The target in this talk was a cupin domain-containing protein from Oscillospiraceae, and cupins are known for their compact beta-barrel fold. The binder was an antibody Fv, with a heavy chain (HC) and a light chain (LC). Everything said here about binding, structures and rankings alike, comes from computed predictions, and nothing was measured. Residues were numbered sequentially along each chain as shown.

Target sequence: MTLMCIPVGGDIGVEIHPDTDQCIRVEAGRAIVRMGACKDKLEHCHQLAAGDTVFVPCGTWHNICNVGSSPLKLSSIYVPPHHPRGTIHRTKAEAERAEH

Starting design: VH: EVQLVESGGGLVQPGGSLRLSCEASEIIEDGKSMNWVRQAPGKGLEWVSIITASGYTFYADSVKGRFTISRDNSKNTMYLQMNSLRAEDTAVYYCARPGYGVPFAFWGQGTLVTVSS VL: QSVLTQPPSVSAAPGQKVTISCSGSSSNIGRHSVSWYQQLPGTAPKLLIYDNNKRPSGIPDRFSGSKSGTSATLGITGLQTGDEADYYCGTDDRYSVGEVFGGGTKLTVL

Structure prediction before any mutation:
Amino acid sequence: MTLMCIPVGGDIGVEIHPDTDQCIRVEAGRAIVRMGACKDKLEHCHQLAAGDTVFVPCGTWHNICNVGSSPLKLSSIYVPPHHPRGTIHRTKAEAERAEH
Amino acid sequence: EVQLVESGGGLVQPGGSLRLSCEASEIIEDGKSMNWVRQAPGKGLEWVSIITASGYTFYADSVKGRFTISRDNSKNTMYLQMNSLRAEDTAVYYCARPGYGVPFAFWGQGTLVTVSS
Amino acid sequence: QSVLTQPPSVSAAPGQKVTISCSGSSSNIGRHSVSWYQQLPGTAPKLLIYDNNKRPSGIPDRFSGSKSGTSATLGITGLQTGDEADYYCGTDDRYSVGEVFGGGTKLTVL
């Protein structure tokens, strides 16, 4: 399970997990999750509030944006785990460095 | 510093339409959402609508289906098209946006919309 | 009725301290950060406090915020006549598509 905090006006950045599914739960805040088959064309959009969960299938490009007025707190579970146990994504830049 | 200036308010009859504009005085950082918040005379603040940097839109239930928010990034301008106006839409309309990590950090001075026969 | 409840008015003398409460529920204040806005007469709202207790640049430290459970509090010390304004709390809510605001508190400095 991975925990993240996205500041107001921030996002995690566009990413993809080719070998894992991801279940994302909003613990606090309001988010937009965008998903698509192409990195530059995230056609599907879902608004999430605290307590909501979205499933991101493997091989799906996605981004998560904070559209609320408070820090967006997320928890996510991979099947199988994408990152080593206890990994935390804190910022878009930090997450992007970890993937490269 | 970013300044936001609303325009397009005025007097309109019920059932009429108005288009509000919100222009930024400086180039707005890409990736920021923009909002409309309104305040009826003598009343509190009410969130109306948001448009994200990528163009996704959401609305308060009270305006859904009647109002359309849009933006033109080449002009640093956000719009609110208000159709089928009702007396309860009478308010000062503010544009507002977050800063990084700071909610509703920037507000315009507002534009008055009066819906009256 | 606002989702967030504030007293309609508060008053105190110059130099005194005042607190303004904001009561909500587990769907808003209980899970989310609270912000506070000052609206001077005839002007747009201005952000005073965000993330429960943080001040934006330019806001003096005599303005403070706190949150406990489903309630939030704005504190103002060293009251000045220029502090007469309406004050609004705001936060996210599970059941609202956007920001929810309190009904506002009118501060009078006597």
């Amino acid at each position: 399970m991975t925990l993240m905090c996205i500041p107001v006006g921030g996002d995690i950045g566009v990413e993809i997990h080719p070998d894992t599914d991801q279940c994302i739960r909003v613990e606090a805040g309001r988010a937009i999750v965008r998903m698509g088959a192409c990195k530059d064309k995230l056609e599907h959009c879902h608004q999430l509030a605290a307590g909501d969960t979205v499933f991101v299938p493997c091989g799906t490009w996605h981004n998560i944006c904070n559209v609320g007025s408070s820090p967006l707190k997320l928890s996510s579970i991979y099947v199988p785990p994408h990152h080593p146990r206890g990994t935390i994504h804190r910022t878009k830049a930090e997450a992007e460095r970890a993937e490269h | 510093e970013v300044q936001l200036v609303e325009s397009g308010g005025g007097l309109v009859q019920p059932g009429g339409s108005l288009r509000l504009s919100c222009e930024a005085s400086e180039i707005i950082e890409d990736g920021k959402s923009m909002n409309w918040v309104r305040q009826a005379p003598g009343k509190g603040l009410e969130w109306v609508s948001i448009i994200t940097a990528s163009g996704y839109t959401f609305y308060a239930d009270s305006v859904k289906g009647r109002f359309t928010i849009s933006r033109d990034n080449s002009k640093n301008t956000m719009y609110l098209q208000m159709n089928s106006l009702r007396a309860e839409d009478t308010a000062v309309y503010y544009c507002a946006r977050p800063g990084y990590g700071v909610p509703f950090a920037f507000w315009g001075q507002g534009t008055l919309v009066t819906v009256s026969s | 009725q606002s989702v967030l409840t504030q007293p309609p008015s508060v008053s105190a003398a110059p130099g005194q301290k005042v607190t303004i409460s904001c009561s909500g529920s587990s769907s808003n204040i209980g899970r989310h950060s609270v912000s506070w806005y000052q609206q001077l007469p005839g002007t747009a709202p201005k952000l005073l406090i965000y993330d429960n207790n943080k001040r934006p640049s330019g806001i003096p430290d005599r303005f403070s915020g706190s949150k406990s459970g489903t309630s939030a509090t704005l504190g103002i010390t060293g009251l000045q006549t220029g502090d007469e304004a309406d004050y609004y709390c705001g936060t996210d809510d599970r059941y609202s598509v956007g920001e929810v605001f309190g009904g506002g508190t009118k501060l009078t400095v006597l």

In the starting model, the antibody straddled a strand face of the target and the loops beside it. From CDR-H2, HC Ser54 hydrogen-bonded to target Arg34, HC Tyr56 lay on target Arg34 and Cys45, and HC Phe58 covered target Ile32 and Gln47. CDR-H3 leaned on the target's loop at Pro7 and Val8. On the other side, LC Asp92 hydrogen-bonded to target Ser69 and Ser70, while LC Arg94 formed a salt bridge with target Asp52.

The first candidate carried HC Tyr56Trp + LC His32Phe. Besides its contacts with Arg34 and Cys45, the Tyr56 side chain hydrogen-bonded to the backbone of target Leu42. LC His32, in CDR-L1, touched target Ala28 and Gly29 and hydrogen-bonded to the Gly29 backbone. Predicted binding was weaker, so the starting design remained the current lead. The model gave no reliable placement for either new side chain. Trp is bulkier than Tyr and Phe cannot hydrogen-bond through its side chain, which may have contributed.

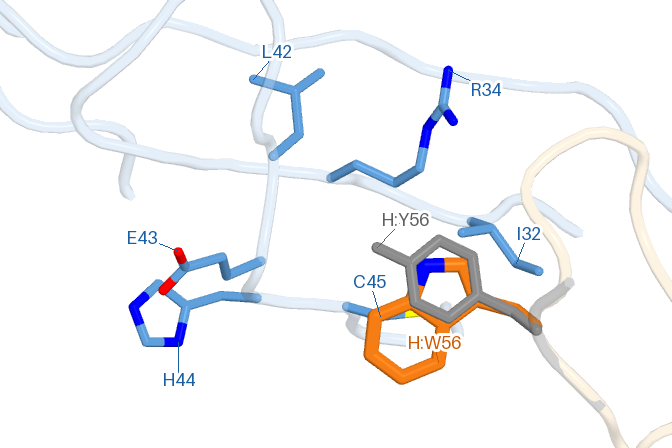
HC Tyr56Trp laid onto the earlier design's pose, with the old side chain in gray, the new one in orange and target residues, including Arg34, Leu42 and Cys45, in blue. These views use one predicted model apiece and draw its polar contacts as dashes; only those that persist from model to model count as bonds in the text.

The next candidate combined HC Thr52Ile + HC Ser54Ala + HC Pro103Val + LC Asp92Ile. Thr52 had only light contact with target Ile32 and Val67; Ser54 held its bond to Arg34; Pro103, in CDR-H3, sat against target Val8 and Ser69; and Asp92 bonded to the two serines. This candidate underperformed in silico and was dropped. Again its pose was too uncertain to read new contacts. Ala54 and Ile92 could not replace the lost side-chain hydrogen bonds, a plausible cause, though four mutations together cannot be separated.

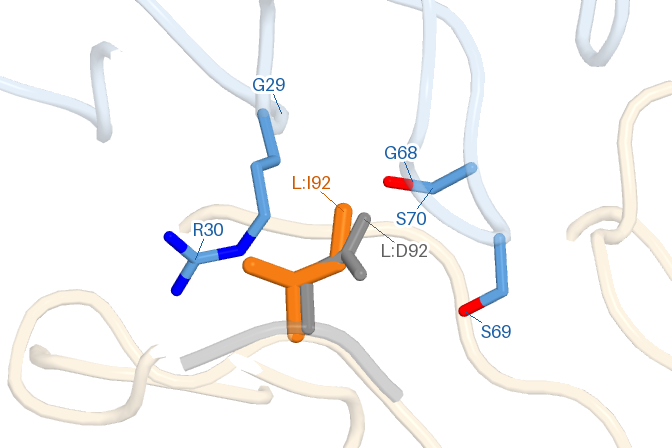
LC Asp92Ile laid onto the earlier design's pose, near target Gly68, Ser69 and Ser70.

Then came HC Lys32Leu + HC Ser54Asp + HC Tyr100Val + LC Ser96Gln. Lys32, in CDR-H1, only grazed target Gly9; Ser54 bonded to Arg34; Tyr100, in CDR-H3, touched target Pro7; and LC Ser96 used its backbone to bond to target Arg30. The modelled interface improved greatly, and all four mutations became part of the current lead. The pose shifted. Leu32 now rested on Gly9, while Asp54 formed a salt bridge with Arg34, hydrogen-bonded to target Asn63 and touched Cys65, despite sitting near the like-charged Asp11. Val100 had no lasting contact, and Gln96 kept the backbone bond. Opposite charges at Asp54 and Arg34 probably helped, but the gain belongs to the group.

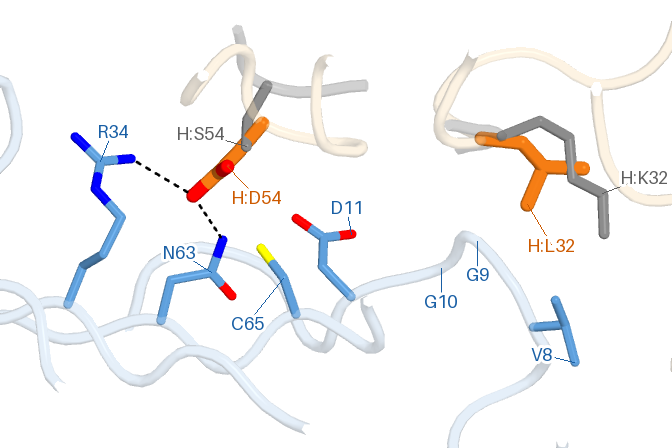
HC Ser54Asp and HC Lys32Leu, with the old binder laid onto the new pose, near target Gly9, Asp11, Arg34 and Asn63.

On that lead, the next candidate tried HC Gly31Tyr + HC Phe58Asp. Gly31 made slight contact with target Gly9, and Phe58 covered Ile32, Cys45 and Gln47. Predicted binding was essentially unchanged, so the current lead stayed. Tyr31 found no steady partner and Asp58 kept only a faint touch on Gln47. In a shifted pose, however, HC Tyr56 reached Ile32, Gln47 and Val67, while Asp54 lost its bond to Asn63. Those gains and losses may have balanced.

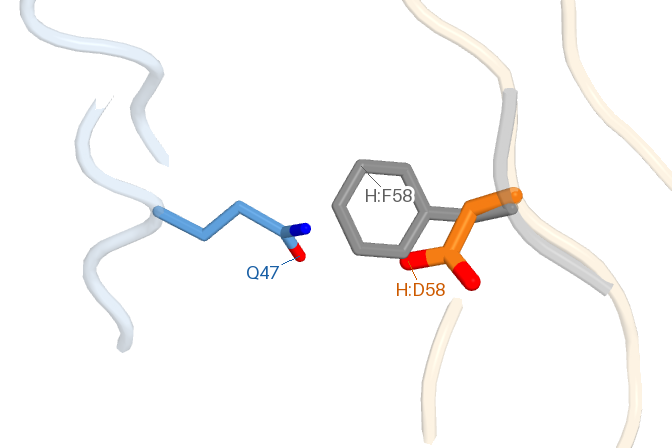
HC Phe58Asp, with the old binder laid onto the new pose, near target Gln47.

A single mutation followed: HC Pro103Gly, at the CDR-H3 proline resting on target Ser69. The candidate fell far behind the current lead in silico and was not kept. No trustworthy pose emerged. Glycine has no side chain to fill proline's place and makes the loop more flexible, a likely reason for the drop.

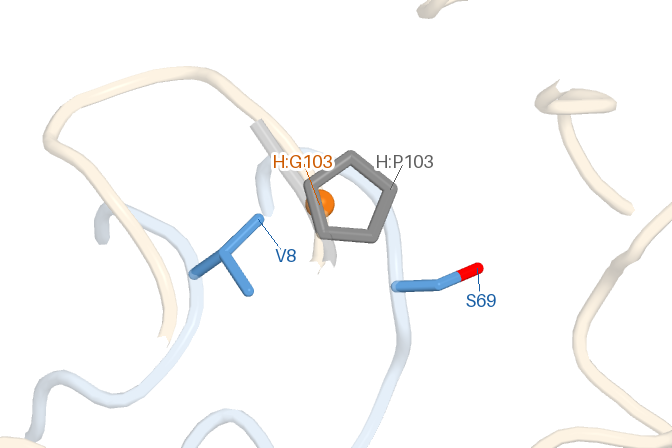
HC Pro103Gly, near target Val8 and Ser69.

Next, four mutations came together: HC Ala53Gly + LC His32Ser + LC Ser33Gly + LC Arg94Lys. Ala53, in CDR-H2, sat against target Gly10 and Asp11. His32 and Ser33 were only in glancing contact with the target, while Arg94 paired with Asp52 and used its backbone to bond to Arg30. Predicted binding was weaker, leaving the current lead in place. Gly53 made no steady contact, the two CDR-L1 replacements touched little, and Lys94 lay on target Ala50 without the salt bridge. Losing that charge pair may have hurt, but the mutations were not tested apart.

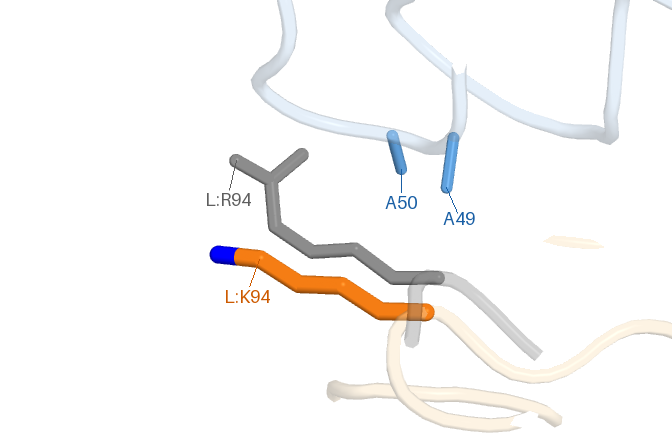
LC Arg94Lys, with the old binder laid onto the new pose, near target Ala49 and Ala50.

Position 56 returned with HC Tyr56Ile + LC Ser33Asn. In the current lead, Tyr56 lay on Arg34 and Cys45, and Ser33 brushed Ser69 and Ser70. The pair underperformed in silico and was set aside. Ile56 still touched Arg34 and Cys45 and added Ile32, while Asn33 settled on target Ser70 and Pro71. Yet Asp54 lost its bond to Asn63 as the pose moved. Isoleucine lacks tyrosine's ring and hydroxyl, which may have mattered more than the extra contacts.

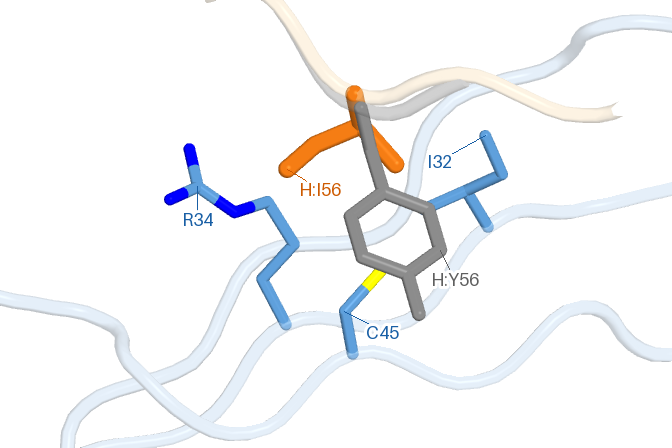
HC Tyr56Ile, with the old binder laid onto the new pose, near target Ile32, Arg34 and Cys45.

The following candidate changed HC Val100Lys in CDR-H3, where valine had no steady contact with the target. Predicted binding was stronger, and Lys100 joined the current lead. The lysine made no steady contact either, so the modelled contacts do not explain the gain.

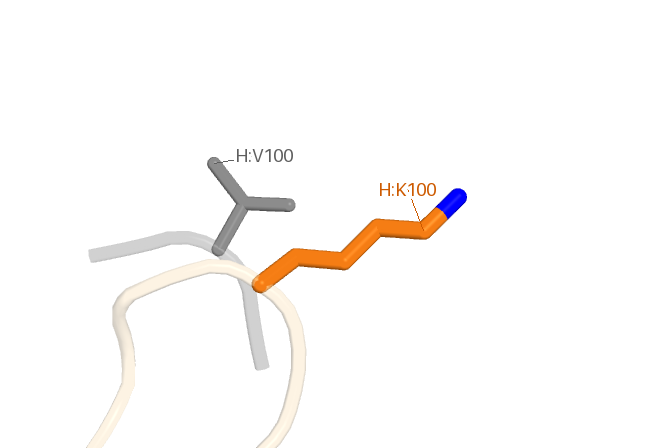
HC Val100Lys, with no target residue close enough to be drawn.

Next up was HC Phe58Tyr + LC Val97Ile. Phe58 covered Ile32, Cys45 and Gln47; Val97, in CDR-L3, touched Gln47 and Val67. The candidate outperformed the current lead in silico, and both mutations were carried forward. Tyr58 stayed on Ile32 and hydrogen-bonded to Arg34, while Ile97 contacted Ile32 and Gln47. Tyr56 regained its bond to the Leu42 backbone, although Asp54 gave up its salt bridge with Arg34. Tyrosine's hydroxyl adds polarity to an aromatic ring, which could account for part of the gain, with Ile97's share unknown.

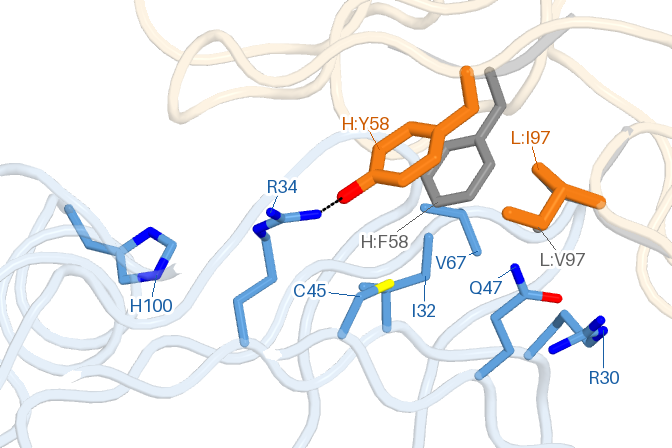
HC Phe58Tyr and LC Val97Ile, near target Ile32, Arg34, Gln47 and Val67.

HC Tyr58Asn then tested that same position alone, replacing the ring on Ile32 and the bond to Arg34. The modelled interface deteriorated, and Tyr58 was retained. Asn58 merely skimmed Gln47. Asp54 recovered its salt bridge with Arg34, but Tyr56 lost its bond to Leu42. Asparagine is smaller and has no aromatic ring, so it probably could not cover the same surface.

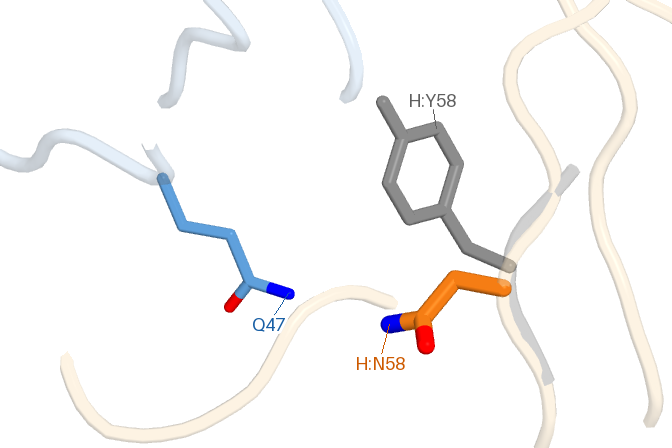
HC Tyr58Asn, with the old binder laid onto the new pose, near target Gln47.

In CDR-H3, HC Pro98Arg replaced a proline resting on target Val8. Predicted binding was weaker, and the proline stayed. Arg98 kept the contact with Val8 and even added a side-chain hydrogen bond to its backbone. The contacts therefore offer no explanation for the decline.

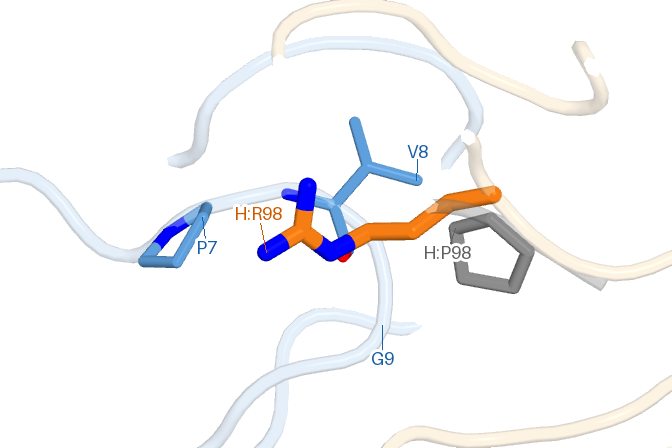
HC Pro98Arg, near target Pro7, Val8 and Gly9.

HC Ile50Tyr came next, at a CDR-H2 residue whose side chain lay on target Val67. This candidate underperformed by a wide margin in silico, so Ile50 remained. The model could not place Tyr50 with confidence. Tyrosine is much larger than isoleucine, and the space there was probably too small for it.

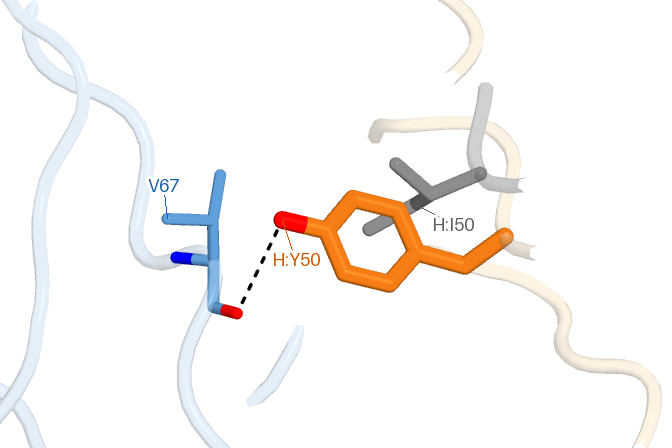
HC Ile50Tyr, near target Val67.

Another candidate paired HC Leu32Phe + LC Asp51Glu. Leu32 rested on Gly9, and Asp51, in CDR-L2, came only lightly against Ser70 and Pro71. The prediction hardly moved, and the current lead was left unchanged. Phe32 stayed on Gly9 and Glu51 made a firmer contact with Pro71. Both swaps preserved the general character of the side chain, hydrophobic in one case and acidic in the other, which fits the flat result.

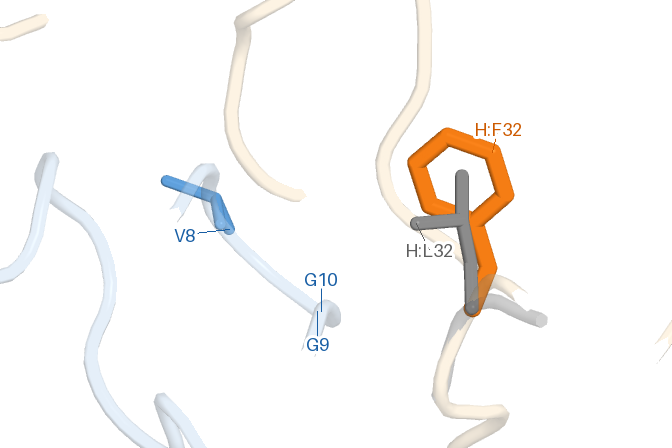
HC Leu32Phe, near target Val8, Gly9 and Gly10.

HC Ala53Pro was then tried alone, at the CDR-H2 residue facing Gly10 and Asp11. It outperformed the current lead in silico, and Pro53 was carried forward. Proline held the same two neighbors, while Tyr56 added contact with Leu42. Proline is bulkier and more rigid than alanine, which may have steadied this loop.

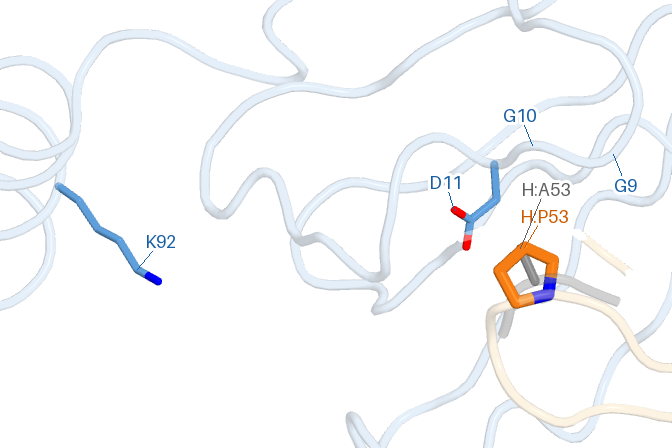
HC Ala53Pro, near target Gly9, Gly10 and Asp11.

HC Asp54Gly removed the acidic side chain that hydrogen-bonded to Asn63 and sat near Asp11. Predicted binding became far weaker, so Asp54 was kept. Gly54 had only a marginal contact with Asp11. Losing the bond to Asn63 probably outweighed any relief from the nearby like charge.

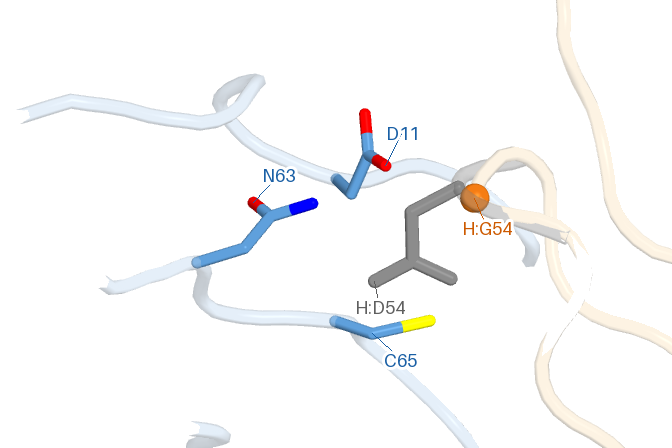
HC Asp54Gly, near target Asp11, Asn63 and Cys65.

With HC Tyr56Leu, the tyrosine on Arg34 and Leu42, bonded to the Leu42 backbone, was exchanged on its own. The modelled interface deteriorated severely, and the current lead held. Leu56 touched only Arg34, and Tyr58 lost its own bond to Arg34. Leucine is hydrophobic but has no hydroxyl to replace the lost hydrogen bond, a likely part of the cause.

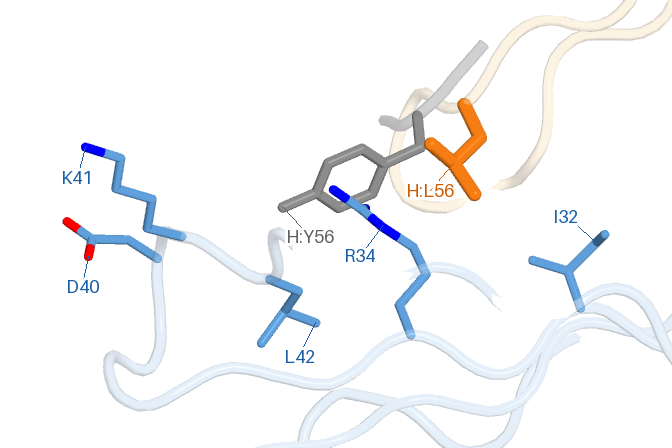
HC Tyr56Leu, near target Arg34, Lys41 and Leu42.

HC Tyr58Leu + LC Asp92Glu followed. Tyr58 covered Ile32 and bonded to Arg34; Asp92 touched Arg30, Gly68 and Ser69 and hydrogen-bonded to Ser69. Predicted binding was far weaker, and neither mutation was kept. Leu58 moved onto Gln47 and Val67, whereas Glu92 still bonded to Ser70 and to the backbones of Arg30, Ser69 and Ser70. Leucine's inability to hydrogen-bond may have contributed, but the two effects were not separated.

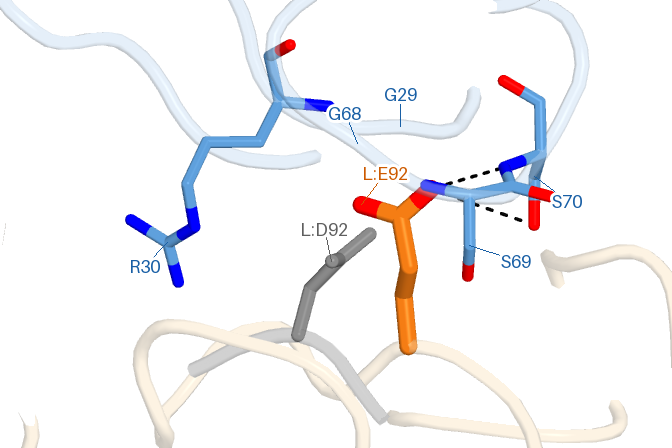
LC Asp92Glu, near target Arg30, Gly68, Ser69 and Ser70.

That left the lead with Pro53 as the overall best, predicted to be far stronger than the starting design. It carried HC Lys32Leu, Ala53Pro, Ser54Asp, Phe58Tyr and Tyr100Lys, with LC Ser96Gln and Val97Ile.

Final design: VH: EVQLVESGGGLVQPGGSLRLSCEASEIIEDGLSMNWVRQAPGKGLEWVSIITPDGYTYYADSVKGRFTISRDNSKNTMYLQMNSLRAEDTAVYYCARPGKGVPFAFWGQGTLVTVSS VL: QSVLTQPPSVSAAPGQKVTISCSGSSSNIGRHSVSWYQQLPGTAPKLLIYDNNKRPSGIPDRFSGSKSGTSATLGITGLQTGDEADYYCGTDDRYQIGEVFGGGTKLTVL

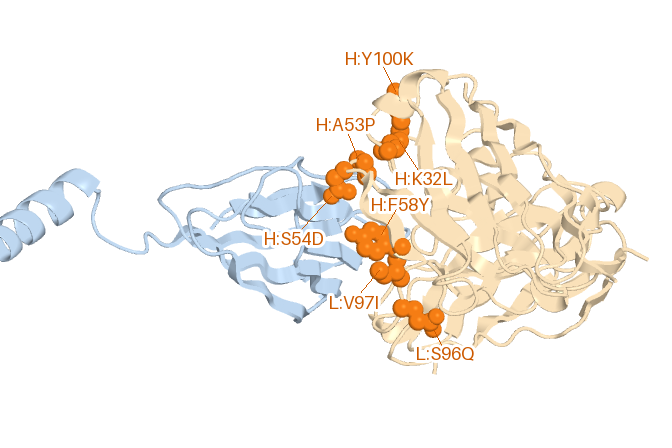
The whole final complex, with the target in pale blue, the binder in pale orange and the side chains that differ from the start as orange spheres.

What did this target want from a binder? The predictions favored a CDR-H2 that combined shape with polarity. Position 54 favored an acidic Asp near target Asn63 and Arg34; Gly alone was far worse. Position 56 favored Tyr: Leu alone was far worse, and Trp and Ile also lost, each with a partner mutation. At 58, Tyr suited Ile32 and Arg34 better than Asn, while Leu lost only in a pair; Asp had matched Phe in an earlier, shifted pose, so that preference depended on context. Pro at 53 and a modest hydrophobic residue, Ile, at 50 were favored too, with Tyr50 best avoided.

In CDR-H1, Leu or Phe at 32 seemed to serve against Gly9. In CDR-H3, the predictions favored keeping Pro98 and Pro103, and Lys over Val at 100 for reasons the contacts did not show. On the light chain, Asp92 facing the Ser69 loop and Arg94 facing Asp52 looked worth keeping, though their replacements were tested only in groups. Gln96 and Ile97 likewise arrived in company, so their individual value remained open.